# Minibinder substitutions against a DUF1433 domain-containing protein

One lysine on the target, a DUF1433 domain-containing protein from Bacillaceae, meets the starting minibinder in two ways: its backbone makes a hydrogen bond, and its side chain makes a salt bridge. It belongs to a surface of strands bordered by loops. Every structure and every effect on binding described here comes from computation, not experiment.

Target sequence: MKSVYICLISLLVLLSGCNENATDDETISKARDTVESYLIHNYKDIDQIEFDKDTTSPMGGMMISGIVNGNEKATFSIDVEVENDFSVGSIGKGEEFPERKQECIEKTCDY

Starting design, 65 residues: PINFNPENPEAFEKMYERNKKELLKAGKKQGLSEEEVREIFLKIAKKFEFENERDFIRFVKFFIQ

The predicted pose of the binder on its target:
């Protein structure tokens, strides 16, 4: 009896809290796929990627952030131009982020 | 590489001044004051490293909008 009541209250709280962070899941997934491909094709030593939960920037831009290789100092934050076929605009890198592949320095490699 | 170097604040100030008009234009569209735009510029430069100035400024403008 009491456990069912607690579960119902928890469900209602979840529904009430979601509208402030409603971001299109399909759009987020495509942006993350693009970022993954970009990092793998342009940077050395990308073994794994962990994305931050929060993916929006002010005014609805798409900012994809996270870490690579389980290293909290190997951070990235990448602007993704959703209206330009999800192209990568720029990347901010943390202190221990891997180096760009040498052949990709003068021109971004295809992703 | 572009980041904030506390041992050479003059280079950072020059970079801000080179891009100030463009950054303030982007900030005005979003209702940001000059002080708010400069603070964002500094915080991003302290948090991240960028490959070149063009990428840094593009990132700041994208963040503002």
């Amino acid at each position: 009896m009491k456990s069912v009541y607690i579960c119902l209250i928890s469900l209602l709280v979840l529904l009430s809290g979601c509208n402030e962070n409603a971001t299109d899941d399909e759009t987020i997934s495509k942006a993350r796929d693009t970022v993954e491909s970009y990092l793998i094709h342009n940077y050395k030593d990308i073994d794994q990627i962990e994305f931050d939960k929060d993916t929006t920037s002010p005014m609805g831009g798409m900012m994809i952030s996270g870490i690579v290789n389980g290293n909290e100092k190997a951070t990235f934050s990448i602007d993704v131009e959703v209206e330009n076929d999800f192209s990568v605009g720029s990347i901010g890198k943390g202190e221990e982020f891997p180096e760009r592949k040498q052949e990709c320095i003068e021109k971004t490699c295809d992703y | 590489p572009i980041n904030f170097n506390p041992e050479n604040p003059e280079a950072f100030e020059k970079m801000y001044e080179r891009n100030k008009k463009e950054l303030l234009k982007a900030g005005k569209k979003q209702g940001l004051s000059e002080e708010e735009v400069r603070e964002i510029f500094l915080k991003i430069a302290k948090k991240f490293e960028f490959e070149n100035e063009r990428d840094f400024i593009r990132f700041v403008k994208f963040f503002i909008q």

That lysine is target K93. The binder's loop at positions 48–51 runs along target I91, G92 and K93, while its third helix lays F59 and F62 across the neighbouring surface around target M63. Substitutions always refer to the binder, and each variant is built on the running best, initially the starting design.

## 1. F50W/E51Q

Per the computation, F50W/E51Q appears to compromise binding severely. Binder F50 originally rests on target I91 and G92, while binder E51 hydrogen-bonds to target Y43 and forms salt bridges with K93 and R100. The variant cannot be placed reliably. Either the bulkier ring or the lost charge could be responsible.

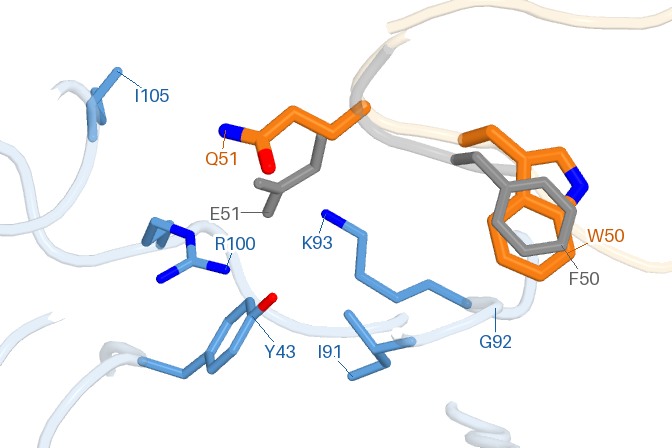
F50W/E51Q overlaid on the earlier pose, with old side chains gray, new ones orange and target residues, including Y43, I91, K93 and R100, blue. These views use one predicted model apiece and draw its polar contacts as dashes; the description keeps to bonds found in a majority of the models.

## 2. E49Y/Q65W

The E49Y/Q65W variant's predicted grip on the target is about as tight as before. Binder Y49 keeps the backbone hydrogen bond to target K93 and adds contact with G94 and E95. Binder W65 settles against target P58 and M59, while binder Q30 leaves M59. The added contact brings no net benefit, and the starting design stays.

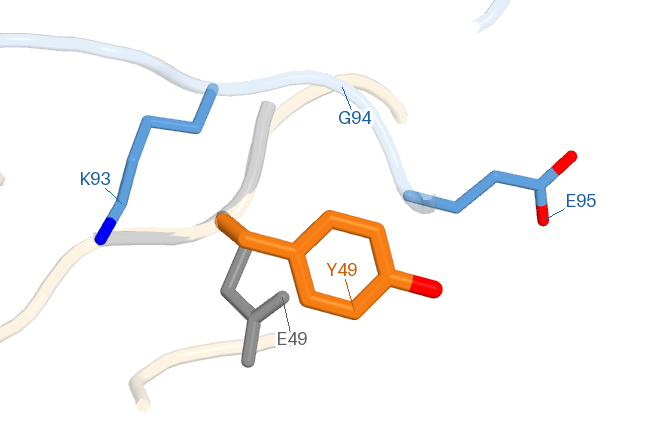
E49Y beside target K93, G94 and E95.

## 3. F59I/F62V

According to the prediction, F59I/F62V binds the target worse than the running best. Binder F59 normally covers target M63, S77 and S90, and binder F62 covers target G61, M62, M63 and D79. No dependable pose emerges, but shrinking both side chains together plausibly leaves too little packing beneath the helix.

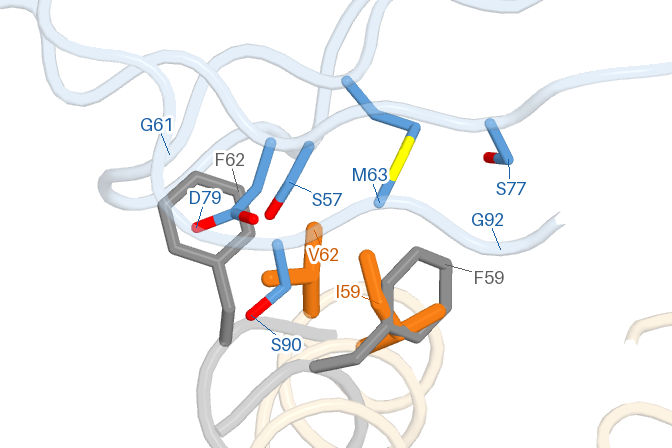
F59I/F62V near target G61, M63, S77, D79 and S90.

## 4. E49T/E51D

In the model, E49T/E51D appears to boost binding greatly. Binder T49 preserves the backbone bond to target K93. Binder D51 retains the hydrogen bond to target Y43 and the salt bridges to K93 and R100, though without glutamate's packing against them. The pose shifts, bringing binder F59 onto target G92 and taking binder Q30 off target M59.

Aspartate carries the same charge on a shorter side chain, which may let the binder seat better, although the two substitutions are not tested separately. Both carry forward.

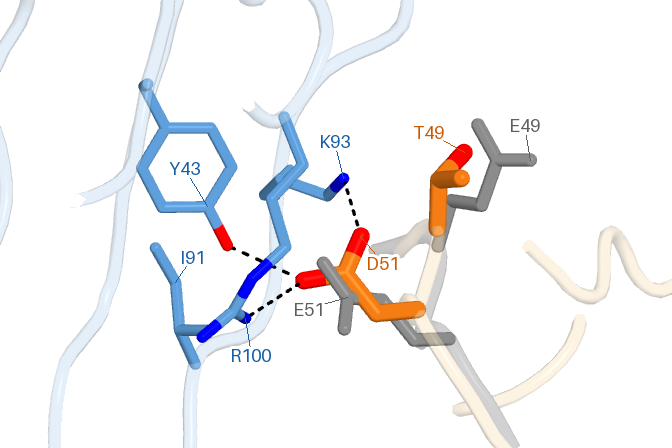
E49T/E51D with target Y43, I91, K93 and R100.

## 5. P1S/T49Y

The P1S/T49Y variant's computed grip is tighter than before. Binder position 1 has no lasting target contact with either residue. Binder Y49 keeps the backbone bond and now lies against target K93, G94 and E95. That packing is the likelier contributor, though tyrosine brought no net gain in the different setting of variant 2. This becomes the running best.

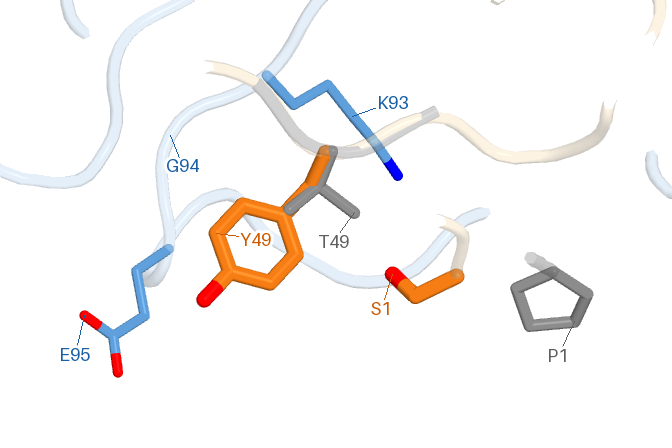
P1S/T49Y, shown with target K93, G94 and E95.

## 6. Y49I/D55Y

Y49I/D55Y is predicted to bind far worse than the running best. It replaces both the binder tyrosine lying along target K93–E95 and the small third-helix aspartate resting on target S90. Its placement is too uncertain to give new contacts. A large ring at position 55 may crowd the interface, but this pair alone cannot establish that.

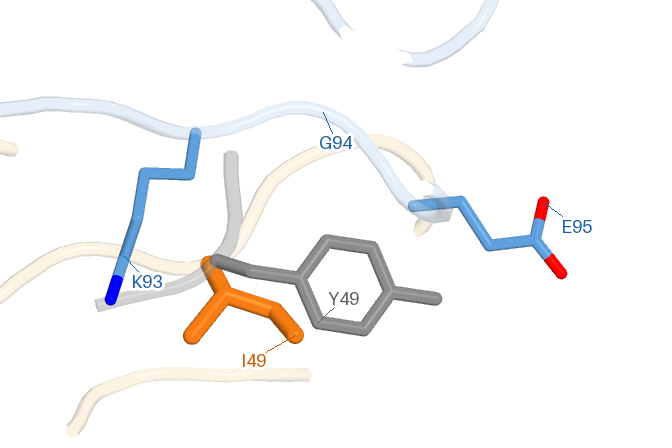
Y49I beside target K93, G94 and E95.

## 7. F50L/Q65F

Per the calculation, F50L/Q65F appears to weaken binding sharply. Binder L50 still reaches target G92 but loses I91, and binder D51 loses its hydrogen bond to target Y43. Gains elsewhere, including binder F65 against target P58 and a salt bridge from binder R58 to target D79, do not compensate. The flat phenyl ring at 50 may both cover the strand and position the neighbouring acid.

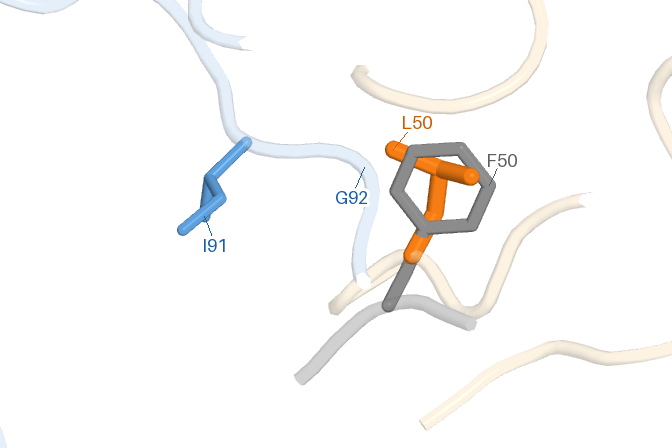
F50L beside target I91 and G92.

## 8. D55R/F63L

The D55R/F63L variant's modelled grip is much looser than before. Binder R55 gives up target S90 and hydrogen-bonds to the backbone of target I105, bringing its positive charge close to target R100. Binder L63 only grazes target M59 and M63, where phenylalanine sat against M63. Charge repulsion and thinner packing are both plausible costs.

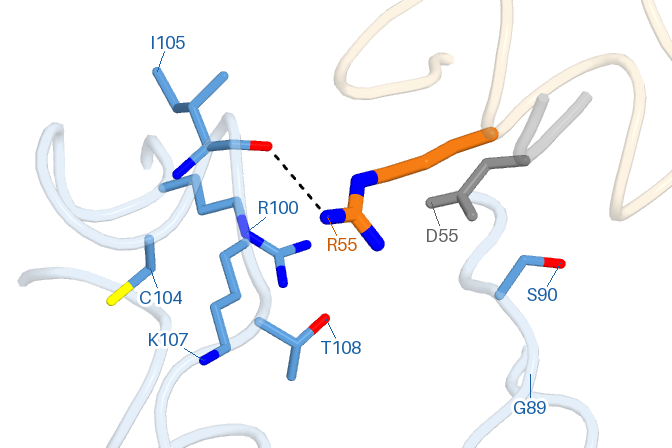
D55R with target S90, R100 and I105.

## 9. F50D/Q65M

According to the prediction, F50D/Q65M binds far worse than the running best. Beforehand, binder F50 covers target I91 and G92, and binder Q65 touches target M59. The variant has no trustworthy pose. Aspartate at 50 is the stronger suspect, since burying a charge against a nonpolar patch strips away its water and offers little in return.

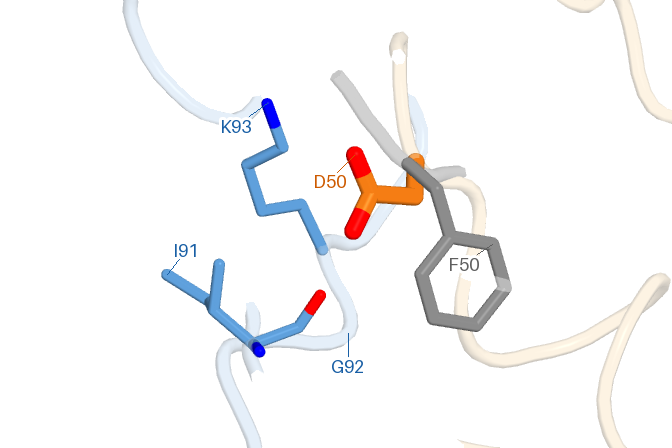
F50D near target I91, G92 and K93.

## 10. Q30R/I64L

In the computation, Q30R/I64L appears to be neutral. Binder Q30, in the first helix, only brushes target M59, and arginine finds no stable partner. Binder position 64 makes no steady target contact before or after. Both seem peripheral, and neither substitution is kept.

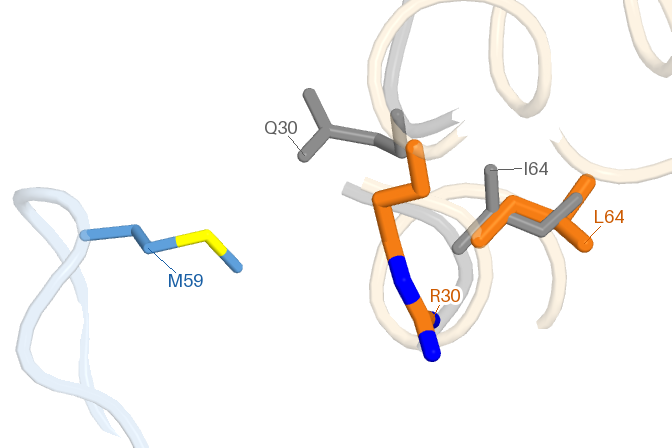
Q30R/I64L, shown with target M59.

## 11. F50V/R58G

The F50V/R58G variant's expected grip is far looser than before. Binder V50 merely skims target I91, G92 and K93, apparently too short to replace the ring. Glycine at binder position 58 removes the side chain that hydrogen-bonds to the backbone of target G89, and binder D55 loses target S90. New contacts, including a hydrogen bond from binder S1 to target K93, do not make up the difference.

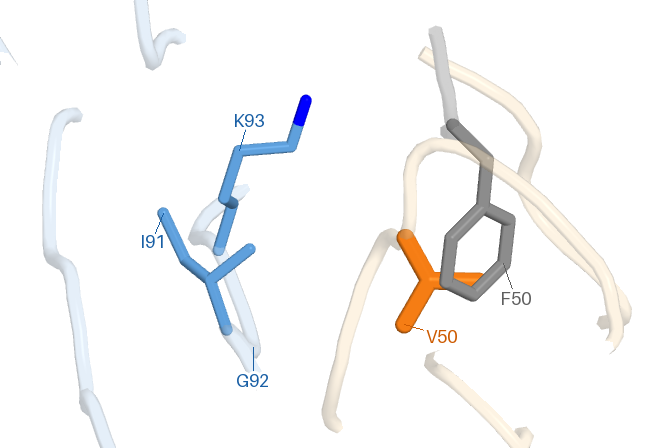
F50V near target I91, G92 and K93.

## 12. K25E/Y49P

K25E/Y49P is computed to bind far worse than the running best. Binder K25, in the first helix, has no regular target contact, whereas binder Y49 pairs its backbone with target K93. Proline lacks an amide hydrogen and restricts backbone shape, so it could disrupt this pairing. With no reliable pose, that remains an inference.

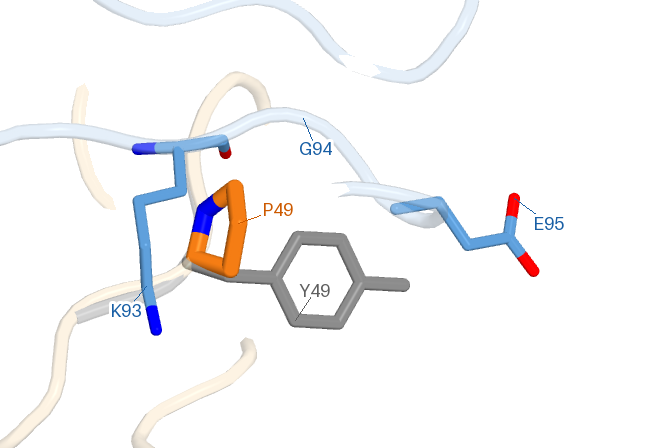
Y49P overlaid on the earlier pose beside target K93, G94 and E95.

## 13. D51W/F62L

Per the model, D51W/F62L appears to compromise binding heavily. Binder D51 had engaged target Y43, K93 and R100, and binder F62 had covered target P58, G61–M63 and D79. The new arrangement is unresolved. Tryptophan is bulky and cannot form salt bridges, making it a likely cause, though leucine's share is unknown.

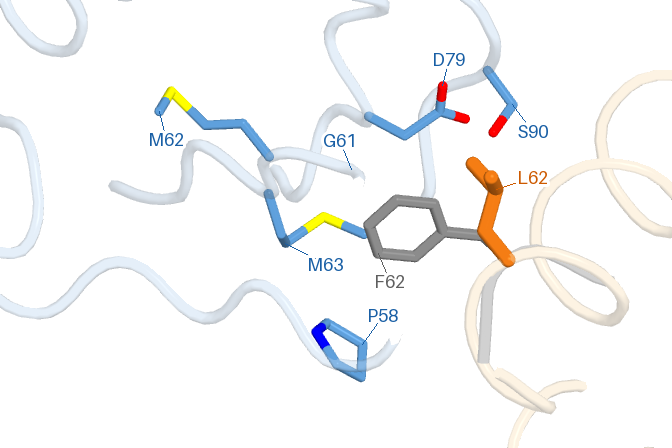
F62L overlaid on the earlier pose near target P58, G61, M63 and D79.

## 14. Q30F/D55F

The Q30F/D55F variant's predicted hold is much weaker than before. Binder F30 makes no lasting contact. Binder F55 spreads over target M63, S77, I78, D79, S90 and I91, where aspartate touched only S90, but the binder now adopts a different pose. The ring may find room only by displacing a better arrangement, so broader contact at one residue need not help the whole.

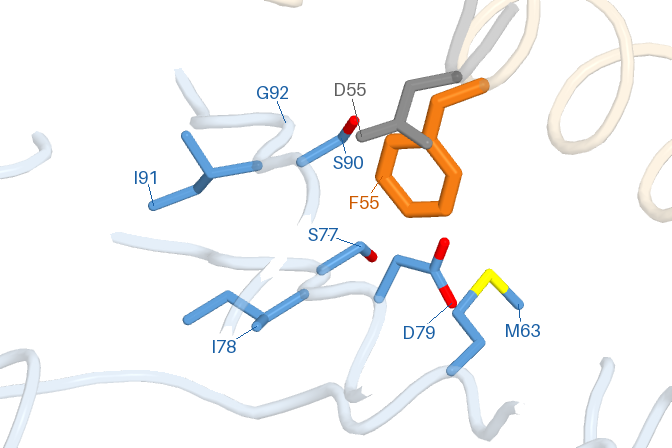
D55F with the old binder overlaid on the new pose, near target M63, S77, D79, S90 and I91.

## 15. Y49I/F62I

According to the prediction, Y49I/F62I binds better than the running best. Binder I49 keeps the backbone bond and packs against target K93 and E95, while binder I62 narrows its footprint to target M63 and D79. Nearby, binder R54 gains a hydrogen bond to the backbone of target G89, and binder R58 settles on target S90.

The smaller side chains may let the third helix seat more favorably, though neither can be credited alone. The result also points to D55Y as the likelier problem in variant 6. Both isoleucines carry forward.

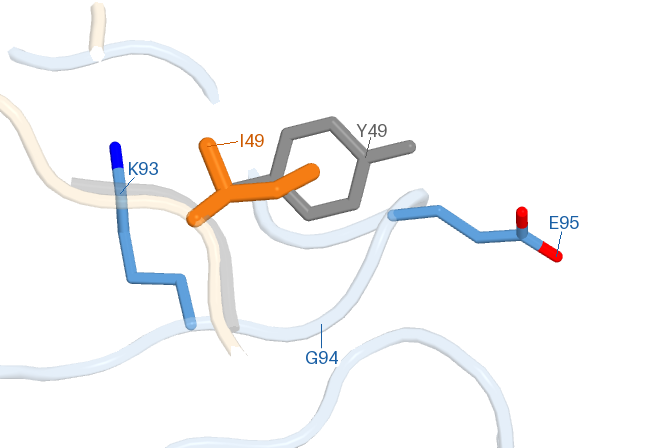
Y49I with target K93, G94 and E95.

## 16. K47S/F63L

In the calculation, K47S/F63L appears to weaken binding. Binder position 47, in the second helix, has no steady target contact, and position 63 only grazes target M63 with either side chain. These direct contacts explain little. Binder I62 does lose its packing on target M63, suggesting an indirect effect.

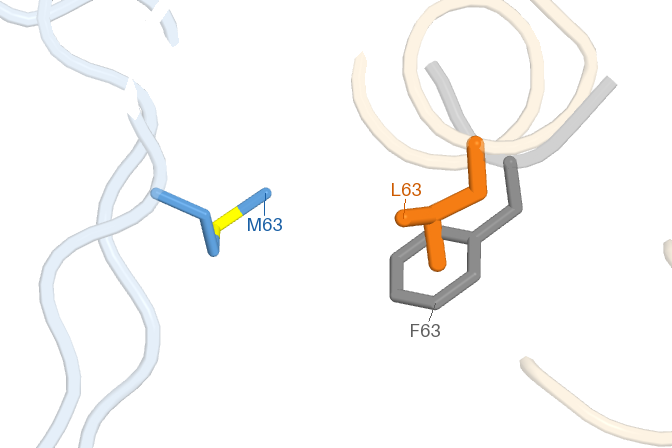
Binder F63L beside target M63.

## 17. I49Y/D51H

The I49Y/D51H variant's computed grip is far looser than before. No convincing pose is found. Tyrosine has already been accommodated at binder position 49, so suspicion falls on the loss of binder D51, the partner of target Y43, K93 and R100. Histidine can hydrogen-bond but supplies no negative charge for the two basic residues.

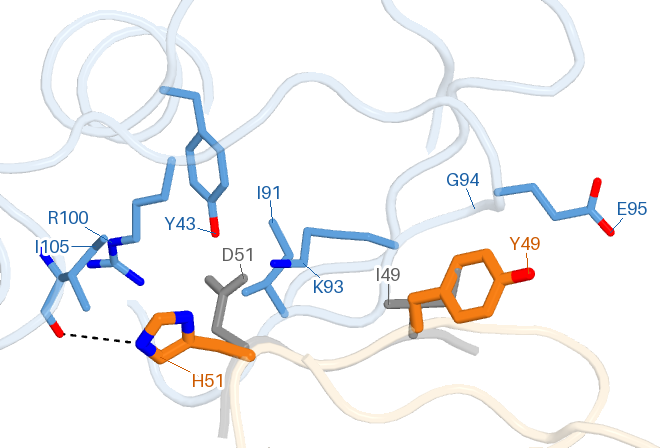
I49Y/D51H with target Y43, K93, E95 and R100.

## 18. Y16F/R58N

Y16F/R58N is expected to bind worse than the running best. Binder position 16, in the first helix, makes no sustained target contact. Binder R58 had formed a salt bridge with target E81, bonded to the G89 backbone and rested on S90. The shorter, neutral asparagine keeps none of this, and binder R54 also loses target G89. Arginine's reach and charge probably both matter.

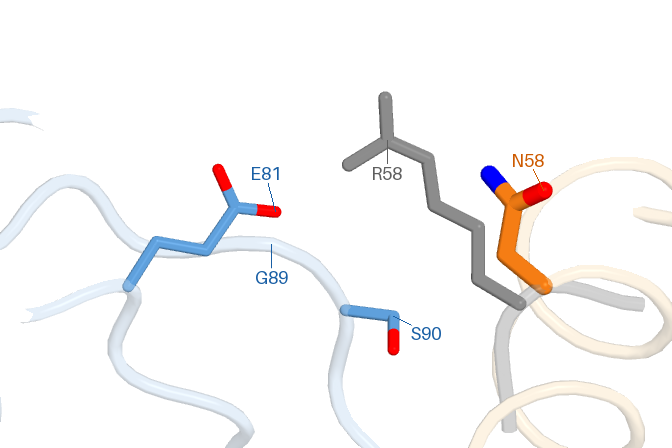
R58N near target E81, G89 and S90.

## 19. F48D/I49R

Per the computation, F48D/I49R appears to compromise binding severely. Binder D48 retains target G92 but loses the ring's contact with S77. Binder R49 keeps the backbone pairing and adds hydrogen bonds to the backbones of target G94 and F97, yet places a positive charge beside target K93. Binder D51, R54 and D55 lose their links to target Y43, G89 and S90, respectively. Lost packing and repulsion may together unsettle the interface.

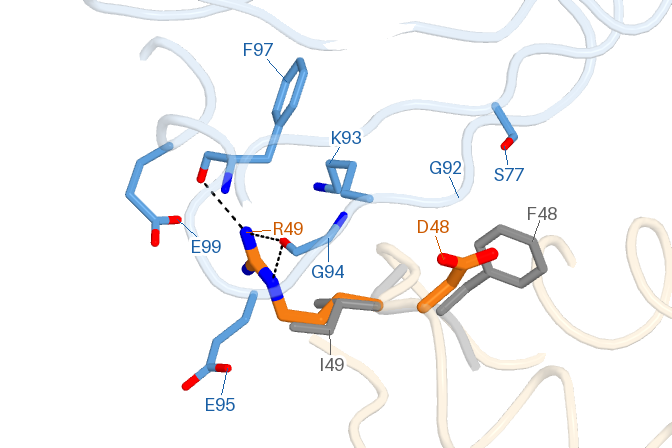
F48D/I49R with target S77, G92, K93, G94 and F97.

## The resulting design

The best design overall is variant 15, which differs from the start by P1S/E49I/E51D/F62I. It is predicted to bind far better than the starting design, and its interface is modelled with confidence.

Final sequence: SINFNPENPEAFEKMYERNKKELLKAGKKQGLSEEEVREIFLKIAKKFIFDNERDFIRFVKIFIQ

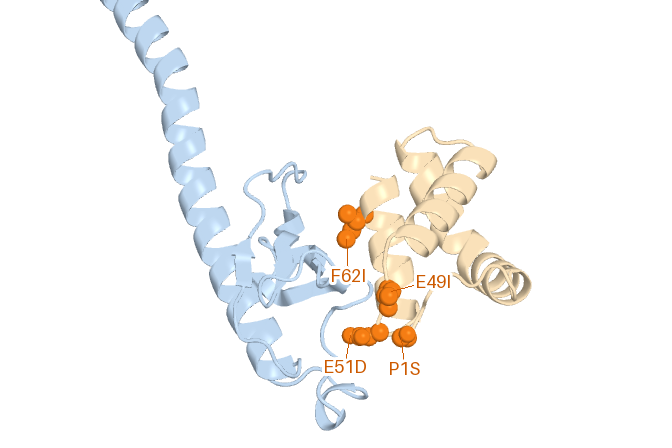
The whole final complex, with the target pale blue, the binder pale orange and side chains that differ from the start as orange spheres.

## What this target wants from a binder

The predictions favor an interface carried by the binder's 48–51 loop and third helix. Because substitutions come in pairs, preferences at single positions are inferred.

In the loop, they favor phenylalanine at 48 and 50, covering target S77, I91 and G92. Every variant replacing F50, whether with a larger, smaller or charged residue, fares far worse. Position 49 accepts several side chains while pairing its backbone with target K93, with isoleucine in the best design, but proline and arginine look unsuitable. Position 51 calls for an acid, aspartate in the best design, facing target Y43, K93 and R100. Glutamine, histidine and tryptophan there all accompany large predicted losses.

On the helix, the predictions favor arginines at 54 and 58 reaching target G89, with the latter also pairing with target E81. Position 55 does best as a small aspartate against target S90, so aromatic rings and arginine are best avoided there. Phenylalanine at 59 and isoleucine at 62 supply hydrophobic packing around target M63. The predictions discourage shrinking both 59 and 62 at once, or trading binder F63 for leucine.